# Changes to a nanobody designed against RNA polymerase subunit 8A-like

The target is the Cucurbita protein DNA-directed RNA polymerases II and V subunit 8A-like.

Target sequence: MVELLFDDIFKIERLNPDGKKFDKVTRIEAKSEKFDMFMHLDINTEIYNLKEGEKFSMALAPTLNLDGTPDTGYFLQGNRKSLADRYEYVMHGKLFRISESSGHGGKAEIDASFGGLLMMLKGDPSHCSKFELDQRLFLLIRKV

Starting nanobody, numbered sequentially rather than by an antibody scheme: EVQLVESGGGLVQAGGSLRLSCVASGITVGYFIFAWYRQPPGNERDWVATILKRRTAYADSVKGRFTVSRDNAKNTLYLQMNSLEPEDTATYYCWDLTHEIWGQGTLVTVSS

Here is the predicted structure of the unmutated complex.
Amino acid sequence: MVELLFDDIFKIERLNPDGKKFDKVTRIEAKSEKFDMFMHLDINTEIYNLKEGEKFSMALAPTLNLDGTPDTGYFLQGNRKSLADRYEYVMHGKLFRISESSGHGGKAEIDASFGGLLMMLKGDPSHCSKFELDQRLFLLIRKV
Amino acid sequence: EVQLVESGGGLVQAGGSLRLSCVASGITVGYFIFAWYRQPPGNERDWVATILKRRTAYADSVKGRFTVSRDNAKNTLYLQMNSLEPEDTATYYCWDLTHEIWGQGTLVTVSS
Repeated sequence: MVELLFDDIFKIERLNPDGKKFDKVTRIEAKSEKFDMFMHLDINTEIYNLKEGEKFSMALAPTLNLDGTPDTGYFLQGNRKSLADRYEYVMHGKLFRISESSGHGGKAEIDASFGGLLMMLKGDPSHCSKFELDQRLFLLIRKV
Repeated sequence: EVQLVESGGGLVQAGGSLRLSCVASGITVGYFIFAWYRQPPGNERDWVATILKRRTAYADSVKGRFTVSRDNAKNTLYLQMNSLEPEDTATYYCWDLTHEIWGQGTLVTVSS
């Protein structure tokens, strides 16, 4: 089984108001249940409808291969089982910033871009130790 | 490397039908968000349809006439266009949202 970079259940606390019917992106503000992480996440809400108060499971993974082998970028064999089969919404992107604040109660902040859709994940550094700058990753969501 | 190649465009009379194809390499079409856009001559690209797994969404101007689908075995997206109107004349593009990759486009001309 692939080792996930992160896995938690988030509760949506706020949504930006939807724009015109051609504005397909909404920023979600959410808190996670297990690790008490704070997150901002841009998603395509025209195709994947989320509402305030809903909960979703989110995983971050370095590969979609269930055996944990590296993703080679070739997806020509469509009958192979994939981590993506277990989720409803999948994005592929790049982690572009890791930062930490010093002092008491220091927090780590992880920023990633999925084709211009941004994720900011913030919380206790102990839950962010698996992330590496510039790594490619998949963001996977399903409702719970 | 992700690449998208559109095909199937051409000249068709109003009321006719056409199916566009977008063949992907380097990414599996069944898992990620893909969209069709179109660019009428001298205008900006307009959103047409989006697909994510079993979910689809359409612009109002094409609802009921256009259907987006995929064939995972061929790693190909389709846009079935029925009841075509001259206003549907445009270059049609396949778009991979998460990699920000466009195809080269395929021209559709609808004559009266």

All structures and binding effects described here are computed, and would need experiments to confirm them.

## Trial 1: Thr28 to Ser and Leu97 to Gln

In the binder's CDR1, Thr28 rests against target Phe75 and hydrogen-bonds to its backbone, while Leu97 in CDR3 meets target Leu117. Together, the changes are predicted to strengthen binding, and the variant becomes the running best. Ser28 keeps the packing without the bond, and Gln97 hydrogen-bonds to target Asn44. An amide may suit this partly polar site, although neither change is tested alone.

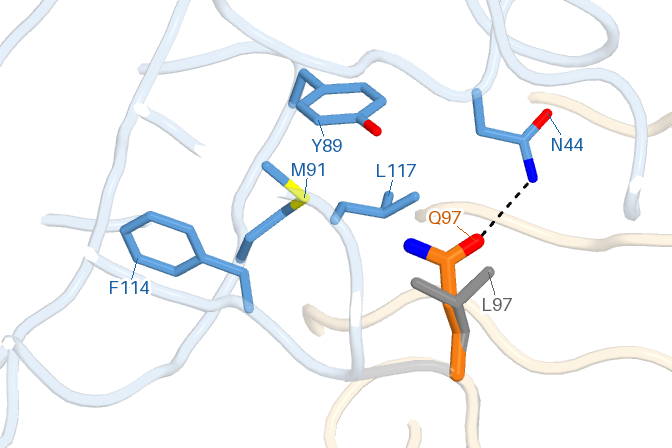
Leu97 to Gln near target Asn44 and Leu117, with the old side chain gray, the new one orange and target residues blue. Here and below, any dashes link polar atoms that lie close in one sampled model; the description keeps to bonds found in a majority of the models.

## Trial 2: Ile33 to Met and Glu100 to Gln

Ile33 in CDR1 contacts target Asn44 and Tyr89, and Glu100 in CDR3 lies against target Gly115. Introducing both changes yields a predicted improvement in binding, so both are carried forward. Met33 and Gln100 retain the Asn44 and Gly115 contacts, while binder Gln97 switches its bonding to the backbone of target Phe114 and Gly115. Removing a negative charge near backbone carbonyls may help, as may methionine's flexibility.

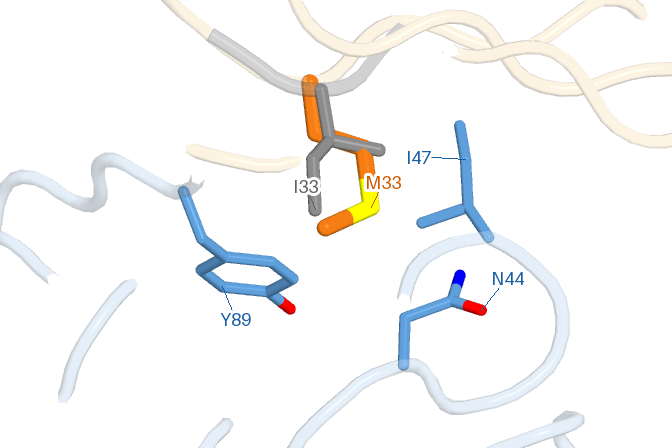
Ile33 to Met, with target Asn44, Ile47 and Tyr89.

## Trial 3: Arg54 to Gly

Arg54 in CDR2 has no lasting contact with the target. The computed consequence of replacing it is that binding holds, and the running best stands. Glycine also finds no partner, suggesting that this side chain contributes little.

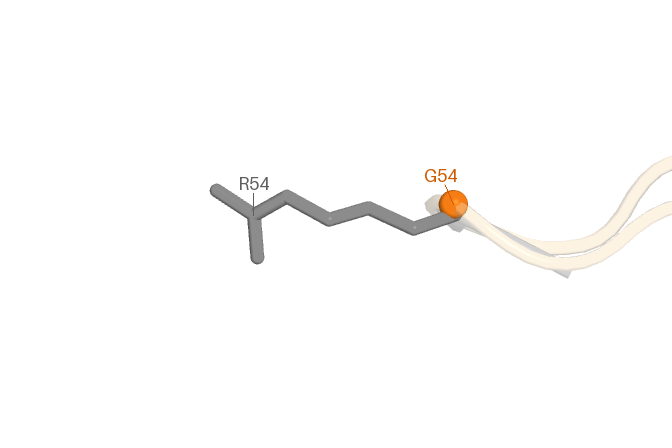
Arg54 to Gly, with no target residue near enough to draw.

## Trial 4: Ile27 to Tyr and His99 to Val

Ile27 in CDR1 grazes target Phe75, and His99 in CDR3 has no stable partner. The variant shows far poorer predicted binding and is dropped. Tyr27 lies against Phe75 and Val99 brushes it, but binder Gln97 loses its bonds to the target backbone. Disturbance of CDR3, by either change, may outweigh the added packing.

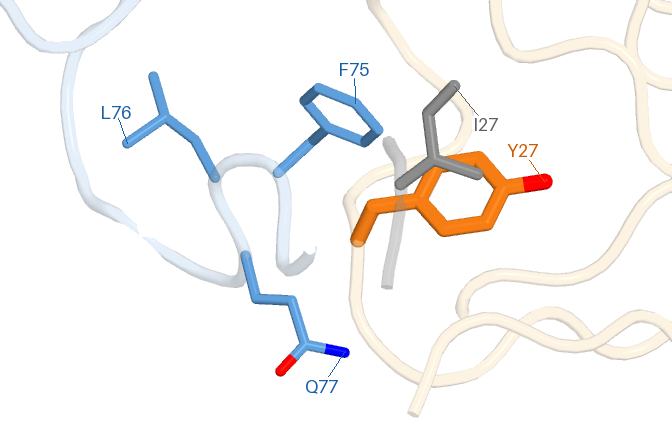
Ile27 to Tyr near target Phe75, Leu76 and Gln77, with the old binder overlaid on the new pose.

## Trial 5: Gly26 to Ile and Tyr31 to Gln

In CDR1, Gly26 skims target Tyr74 and Phe75, while Tyr31 covers target Ser82, Ala84 and Asp85, hydrogen-bonding to the last. With this pair, the binder ends up binding worse in the prediction, and neither change is kept. Ile26 meets Tyr74, and Gln31 preserves the hydrogen bond but not the packing. Losing the ring's broad surface is a plausible cause, though Ile26 may contribute.

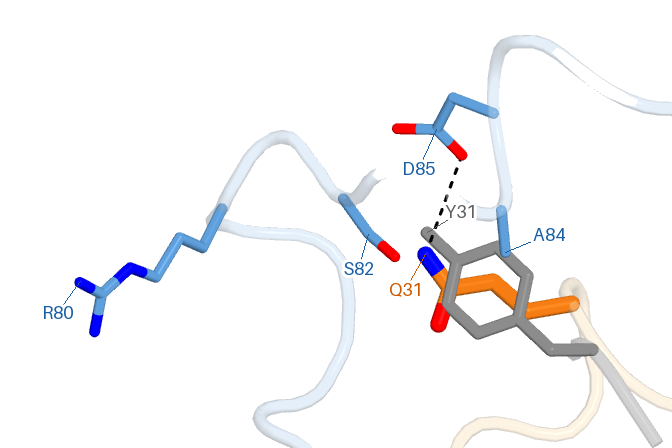
Tyr31 to Gln, with target Ser82, Ala84 and Asp85.

## Trial 6: Ser28 to Tyr and Arg55 to Trp

Binder Ser28 lightly touches target Gln77, while Arg55 in CDR2 lies along target Ile47 and Tyr48 and forms a salt bridge with Glu88. The changes are predicted to weaken binding and are discarded. Tyr28 reaches target Phe75, but Trp55 retains only Ile47. Arginine's reach and charge may suit this site better than a rigid ring.

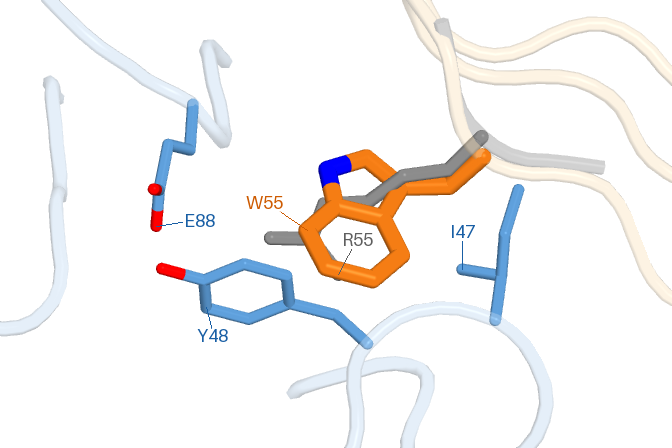
Arg55 to Trp, with target Ile47, Tyr48 and Glu88.

## Trial 7: Thr98 to Ser

Thr98 in CDR3 sits against target His92. Introducing serine brings an improvement in computed binding and a new running best. Ser98 keeps that contact, hydrogen-bonds to the His92 backbone and pairs its own backbone with that of target Gly115. Binder Phe32 also gains target Leu64 and Met91, and binder His99 gains target Phe75. Removing a methyl group probably lets the loop settle closer.

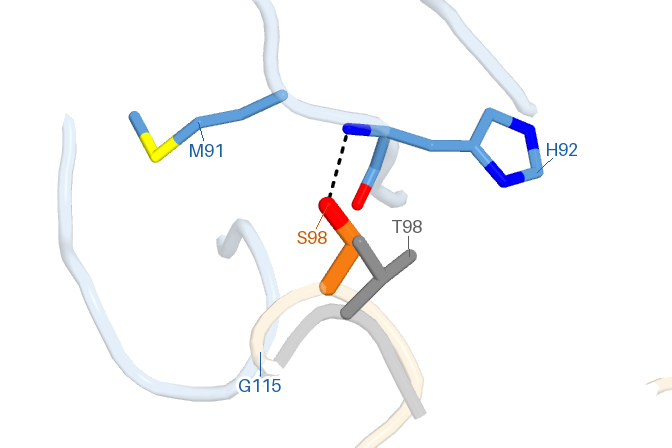
Thr98 to Ser, with target Met91, His92 and Gly115.

## Trial 8: Ile27 to Phe and Phe32 to Tyr

Binder Ile27 now leans on target Phe75, and Phe32 in CDR1 occupies a hydrophobic patch of target Leu64, Val90, Met91 and Phe138. The predicted consequence is that binding worsens greatly, so the running best stands. Phe27 trades its packing for a backbone bond to target Gly73, and Tyr32 contacts only target His92 and Phe138. A hydroxyl may be hard to accommodate in this nonpolar patch, although its effect is not isolated.

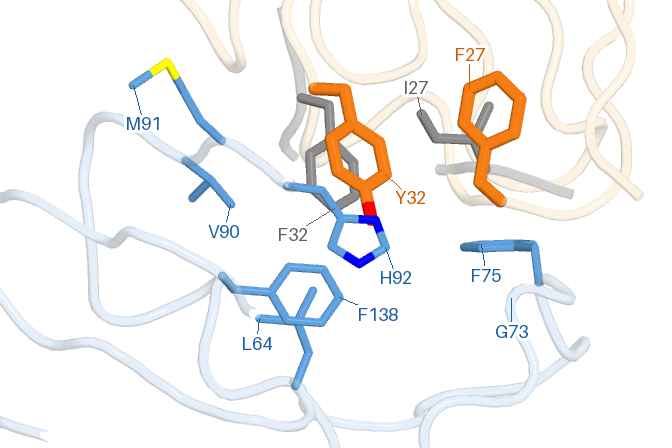
Ile27 to Phe and Phe32 to Tyr, with target Gly73, Phe75, Val90, Met91 and Phe138.

## Trial 9: Tyr31 to Phe and Thr50 to Trp

Binder Tyr31 spans target Ser82, Ala84 and Asp85, and Thr50 in CDR2 touches target Ile47. The variant shows poorer modelled binding and is set aside. Phe31 keeps the packing without the Asp85 hydrogen bond, while Trp50 spreads over target Asn44, Glu46 and Ile47. Binder Gly26, Ile27 and His99 lose their hold on target Phe75, perhaps because the bulky tryptophan alters how the binder sits.

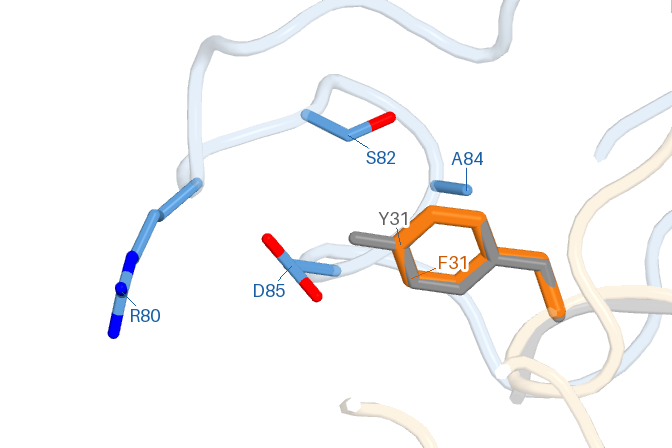
Tyr31 to Phe, with target Arg80, Ser82, Ala84 and Asp85.

## Trial 10: Leu52 to Arg and Lys53 to Leu

In CDR2, Leu52 contacts target Ile47 and Tyr89, while Lys53 lies against target Glu88 and hydrogen-bonds to the backbone of Ala84 and Tyr87. With these changes, the binder is expected to bind far worse, and both are dropped. The binder shifts position, Arg52 takes over the backbone bonds, and Leu53 only grazes target Asp85. Relocating the positive charge apparently cannot replace the original pairing of leucine and lysine.

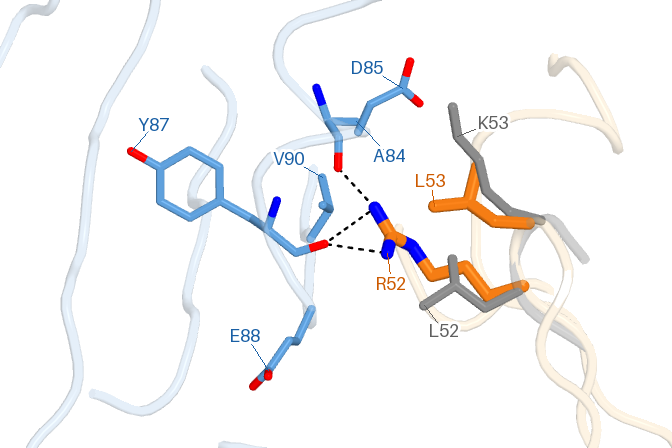
Leu52 to Arg and Lys53 to Leu near target Ala84, Tyr87 and Glu88, with the old binder overlaid on the new pose.

## Trial 11: His99 to Leu

Binder His99 now touches target Phe75 and His92, hydrogen-bonding to the latter. Leucine is predicted to weaken binding and is not kept. It meets target Tyr74 instead, and binder Ile27 and Phe32 lose some packing. Histidine's polar ring probably helps hold the loops in place.

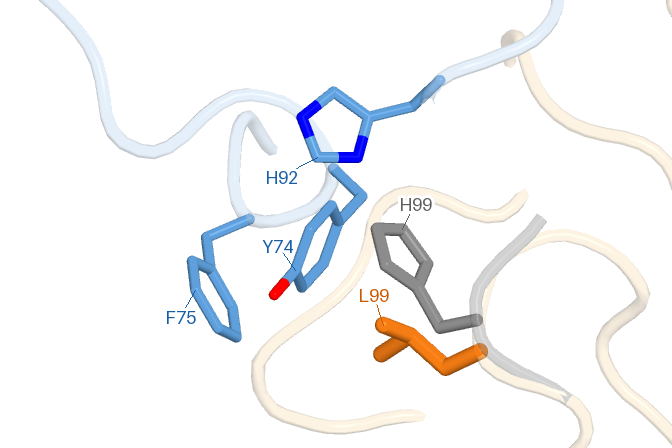
His99 to Leu, with target Tyr74, Phe75 and His92.

## Trial 12: Met33 to Glu

Binder Met33 rests on target Asn44 and Tyr89. Introducing glutamate produces a large decline in predicted binding, so methionine stays. Glu33 hydrogen-bonds to Asn44 but leaves Tyr89. The bond probably cannot repay the cost of partly burying a charge on an already acidic surface.

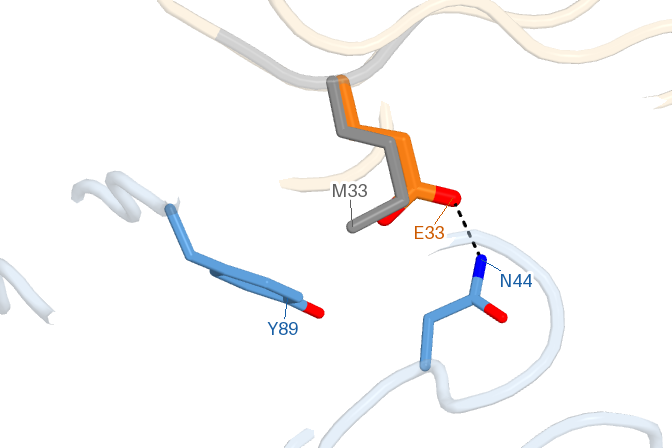
Met33 to Glu, with target Asn44 and Tyr89.

## Trial 13: Leu52 to Ile and Gln97 to Glu

Binder Leu52 contacts target Ile47 and Tyr89, while binder Gln97 bonds to the backbone of target Phe114 and touches Leu117. The computed consequence is that binding worsens sharply, and the pair is rejected. Ile52 keeps both partners, whereas Glu97 merely brushes target Gly115 and Leu117. Glutamate is the likelier cause, since its charged side chain cannot donate a hydrogen bond to a carbonyl.

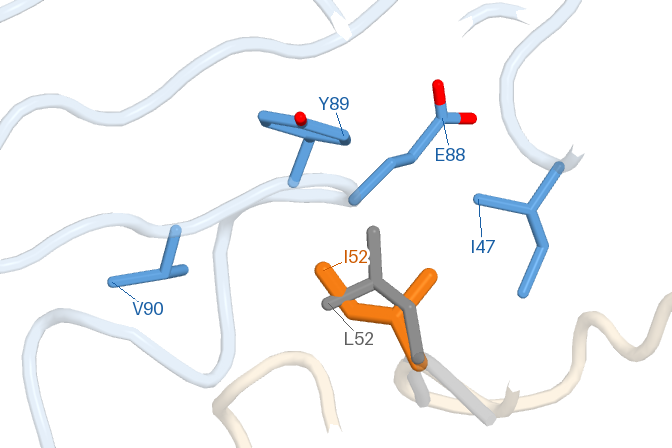
Leu52 to Ile, with target Ile47 and Tyr89.

## Trial 14: Gly26 to Tyr and Ser28 to Gln

Binder Gly26 and Ser28 both form main-chain hydrogen bonds with target Phe75. The variant shows essentially unchanged predicted binding and does not replace the running best. Tyr26 lies against target Tyr74 and Gln28 against Phe75, so new packing may offset the lost bonds.

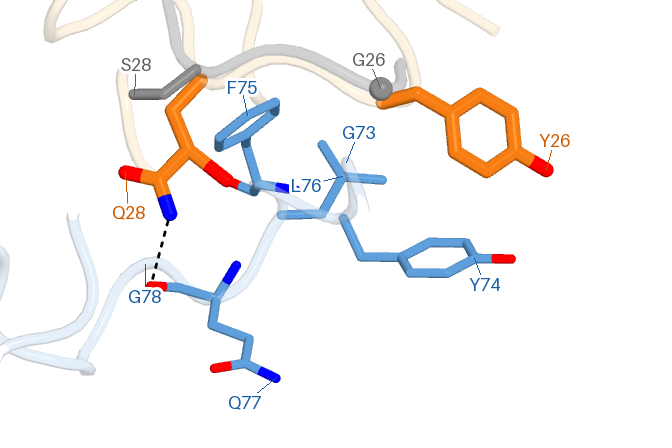
Gly26 to Tyr and Ser28 to Gln, with target Tyr74, Phe75 and Gln77.

## Trial 15: Tyr31 to Phe

Binder Tyr31 covers target Ser82, Ala84 and Asp85 and hydrogen-bonds to Asp85. With phenylalanine, the binder is expected to bind about as well as before, and the running best stands. Phe31 still covers Ser82 and Ala84, suggesting that the ring matters more than the hydroxyl. This also points to Trp50 as the liability in trial 9.

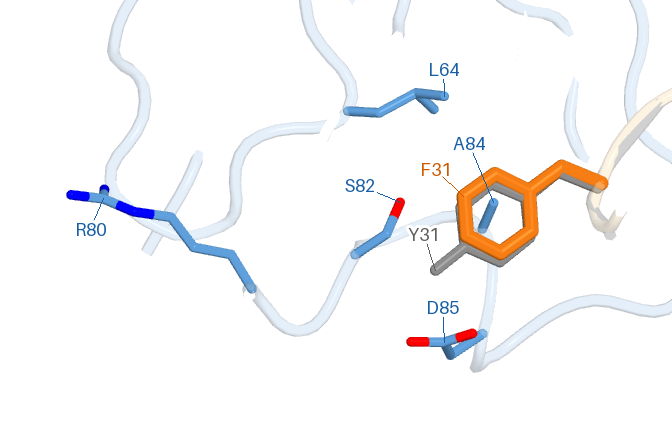
Tyr31 to Phe, with target Leu64, Ser82, Ala84 and Asp85.

## Trial 16: Lys53 to Trp

Binder Lys53 bonds to the backbone of target Ala84 and Tyr87, alongside Glu88. Tryptophan is predicted to weaken binding greatly and is discarded. It makes only glancing contact with Tyr87 and Glu88. As trial 10 also suggests, this position seems to need a slender, positively charged hydrogen-bond donor.

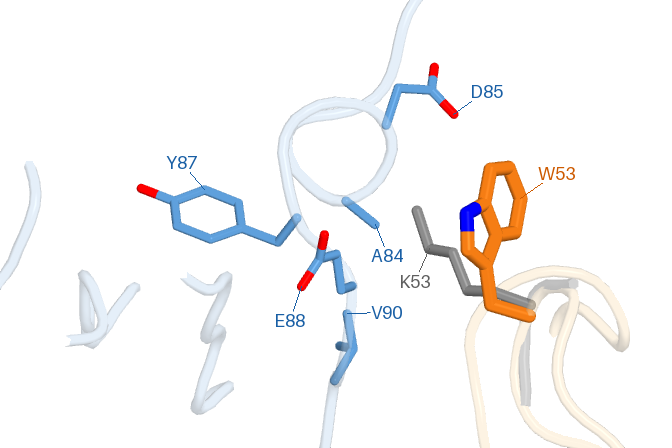
Lys53 to Trp, with target Ala84, Tyr87 and Glu88.

## Trial 17: Phe32 to Tyr and Thr56 to Ile

Binder Phe32 sits among target Leu64, Val90, Met91 and Phe138, and Thr56 in CDR2 grazes target Ile47. Introducing both changes gives a decline in modelled binding, and neither is kept. Ile56 remains peripheral, while Tyr32 loses Leu64 and Met91 and gains target His92. The resemblance to trial 8 implicates the hydroxyl, though it is never tested alone.

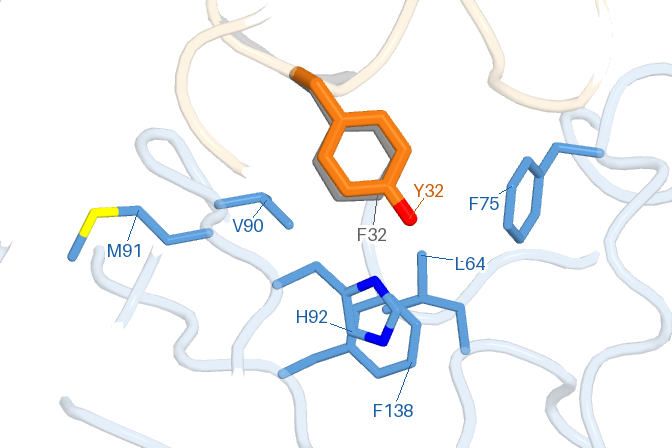
Phe32 to Tyr, with target Leu64, Val90, Met91, His92 and Phe138.

## The final design and what the predictions favor

The best design overall combines Thr28 to Ser, Ile33 to Met, Leu97 to Gln, Thr98 to Ser and Glu100 to Gln. It is predicted to bind far better than the starting nanobody, with a confidently modelled interface.

Final sequence: EVQLVESGGGLVQAGGSLRLSCVASGISVGYFMFAWYRQPPGNERDWVATILKRRTAYADSVKGRFTVSRDNAKNTLYLQMNSLEPEDTATYYCWDQSHQIWGQGTLVTVSS

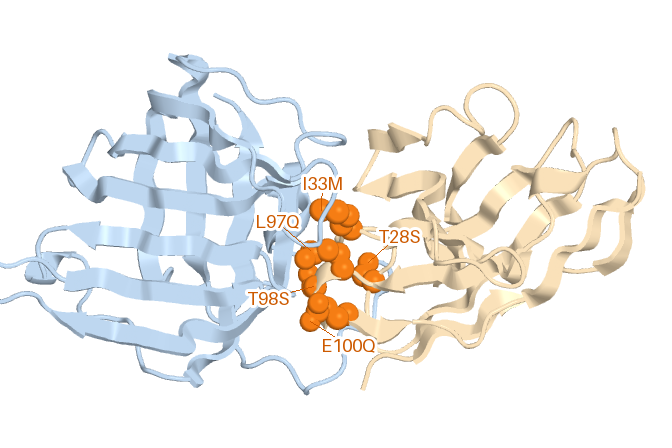
The final complex, with the target pale blue, the binder pale orange and the changed side chains as orange spheres.

In CDR1, the predictions favor an aromatic ring at position 31, phenylalanine at 32 on the target's hydrophobic patch, and a nonpolar residue such as methionine at 33. In CDR2, they favor a small residue at 50, an aliphatic one at 52, lysine at 53 to engage the target backbone, and probably arginine at 55. In CDR3, they favor the polar run of Gln97, Ser98, His99 and Gln100 against target His92, Phe114 and Gly115.

Binder position 54 tolerates glycine, and positions 26 and 28 accept some substitutions. The predictions argue against glutamate at 33, hydrophobic replacements for Lys53 or His99, and tryptophan at 50. On evidence from paired changes only, they also disfavor glutamate at 97, tyrosine at 32 and aromatic rings at 27.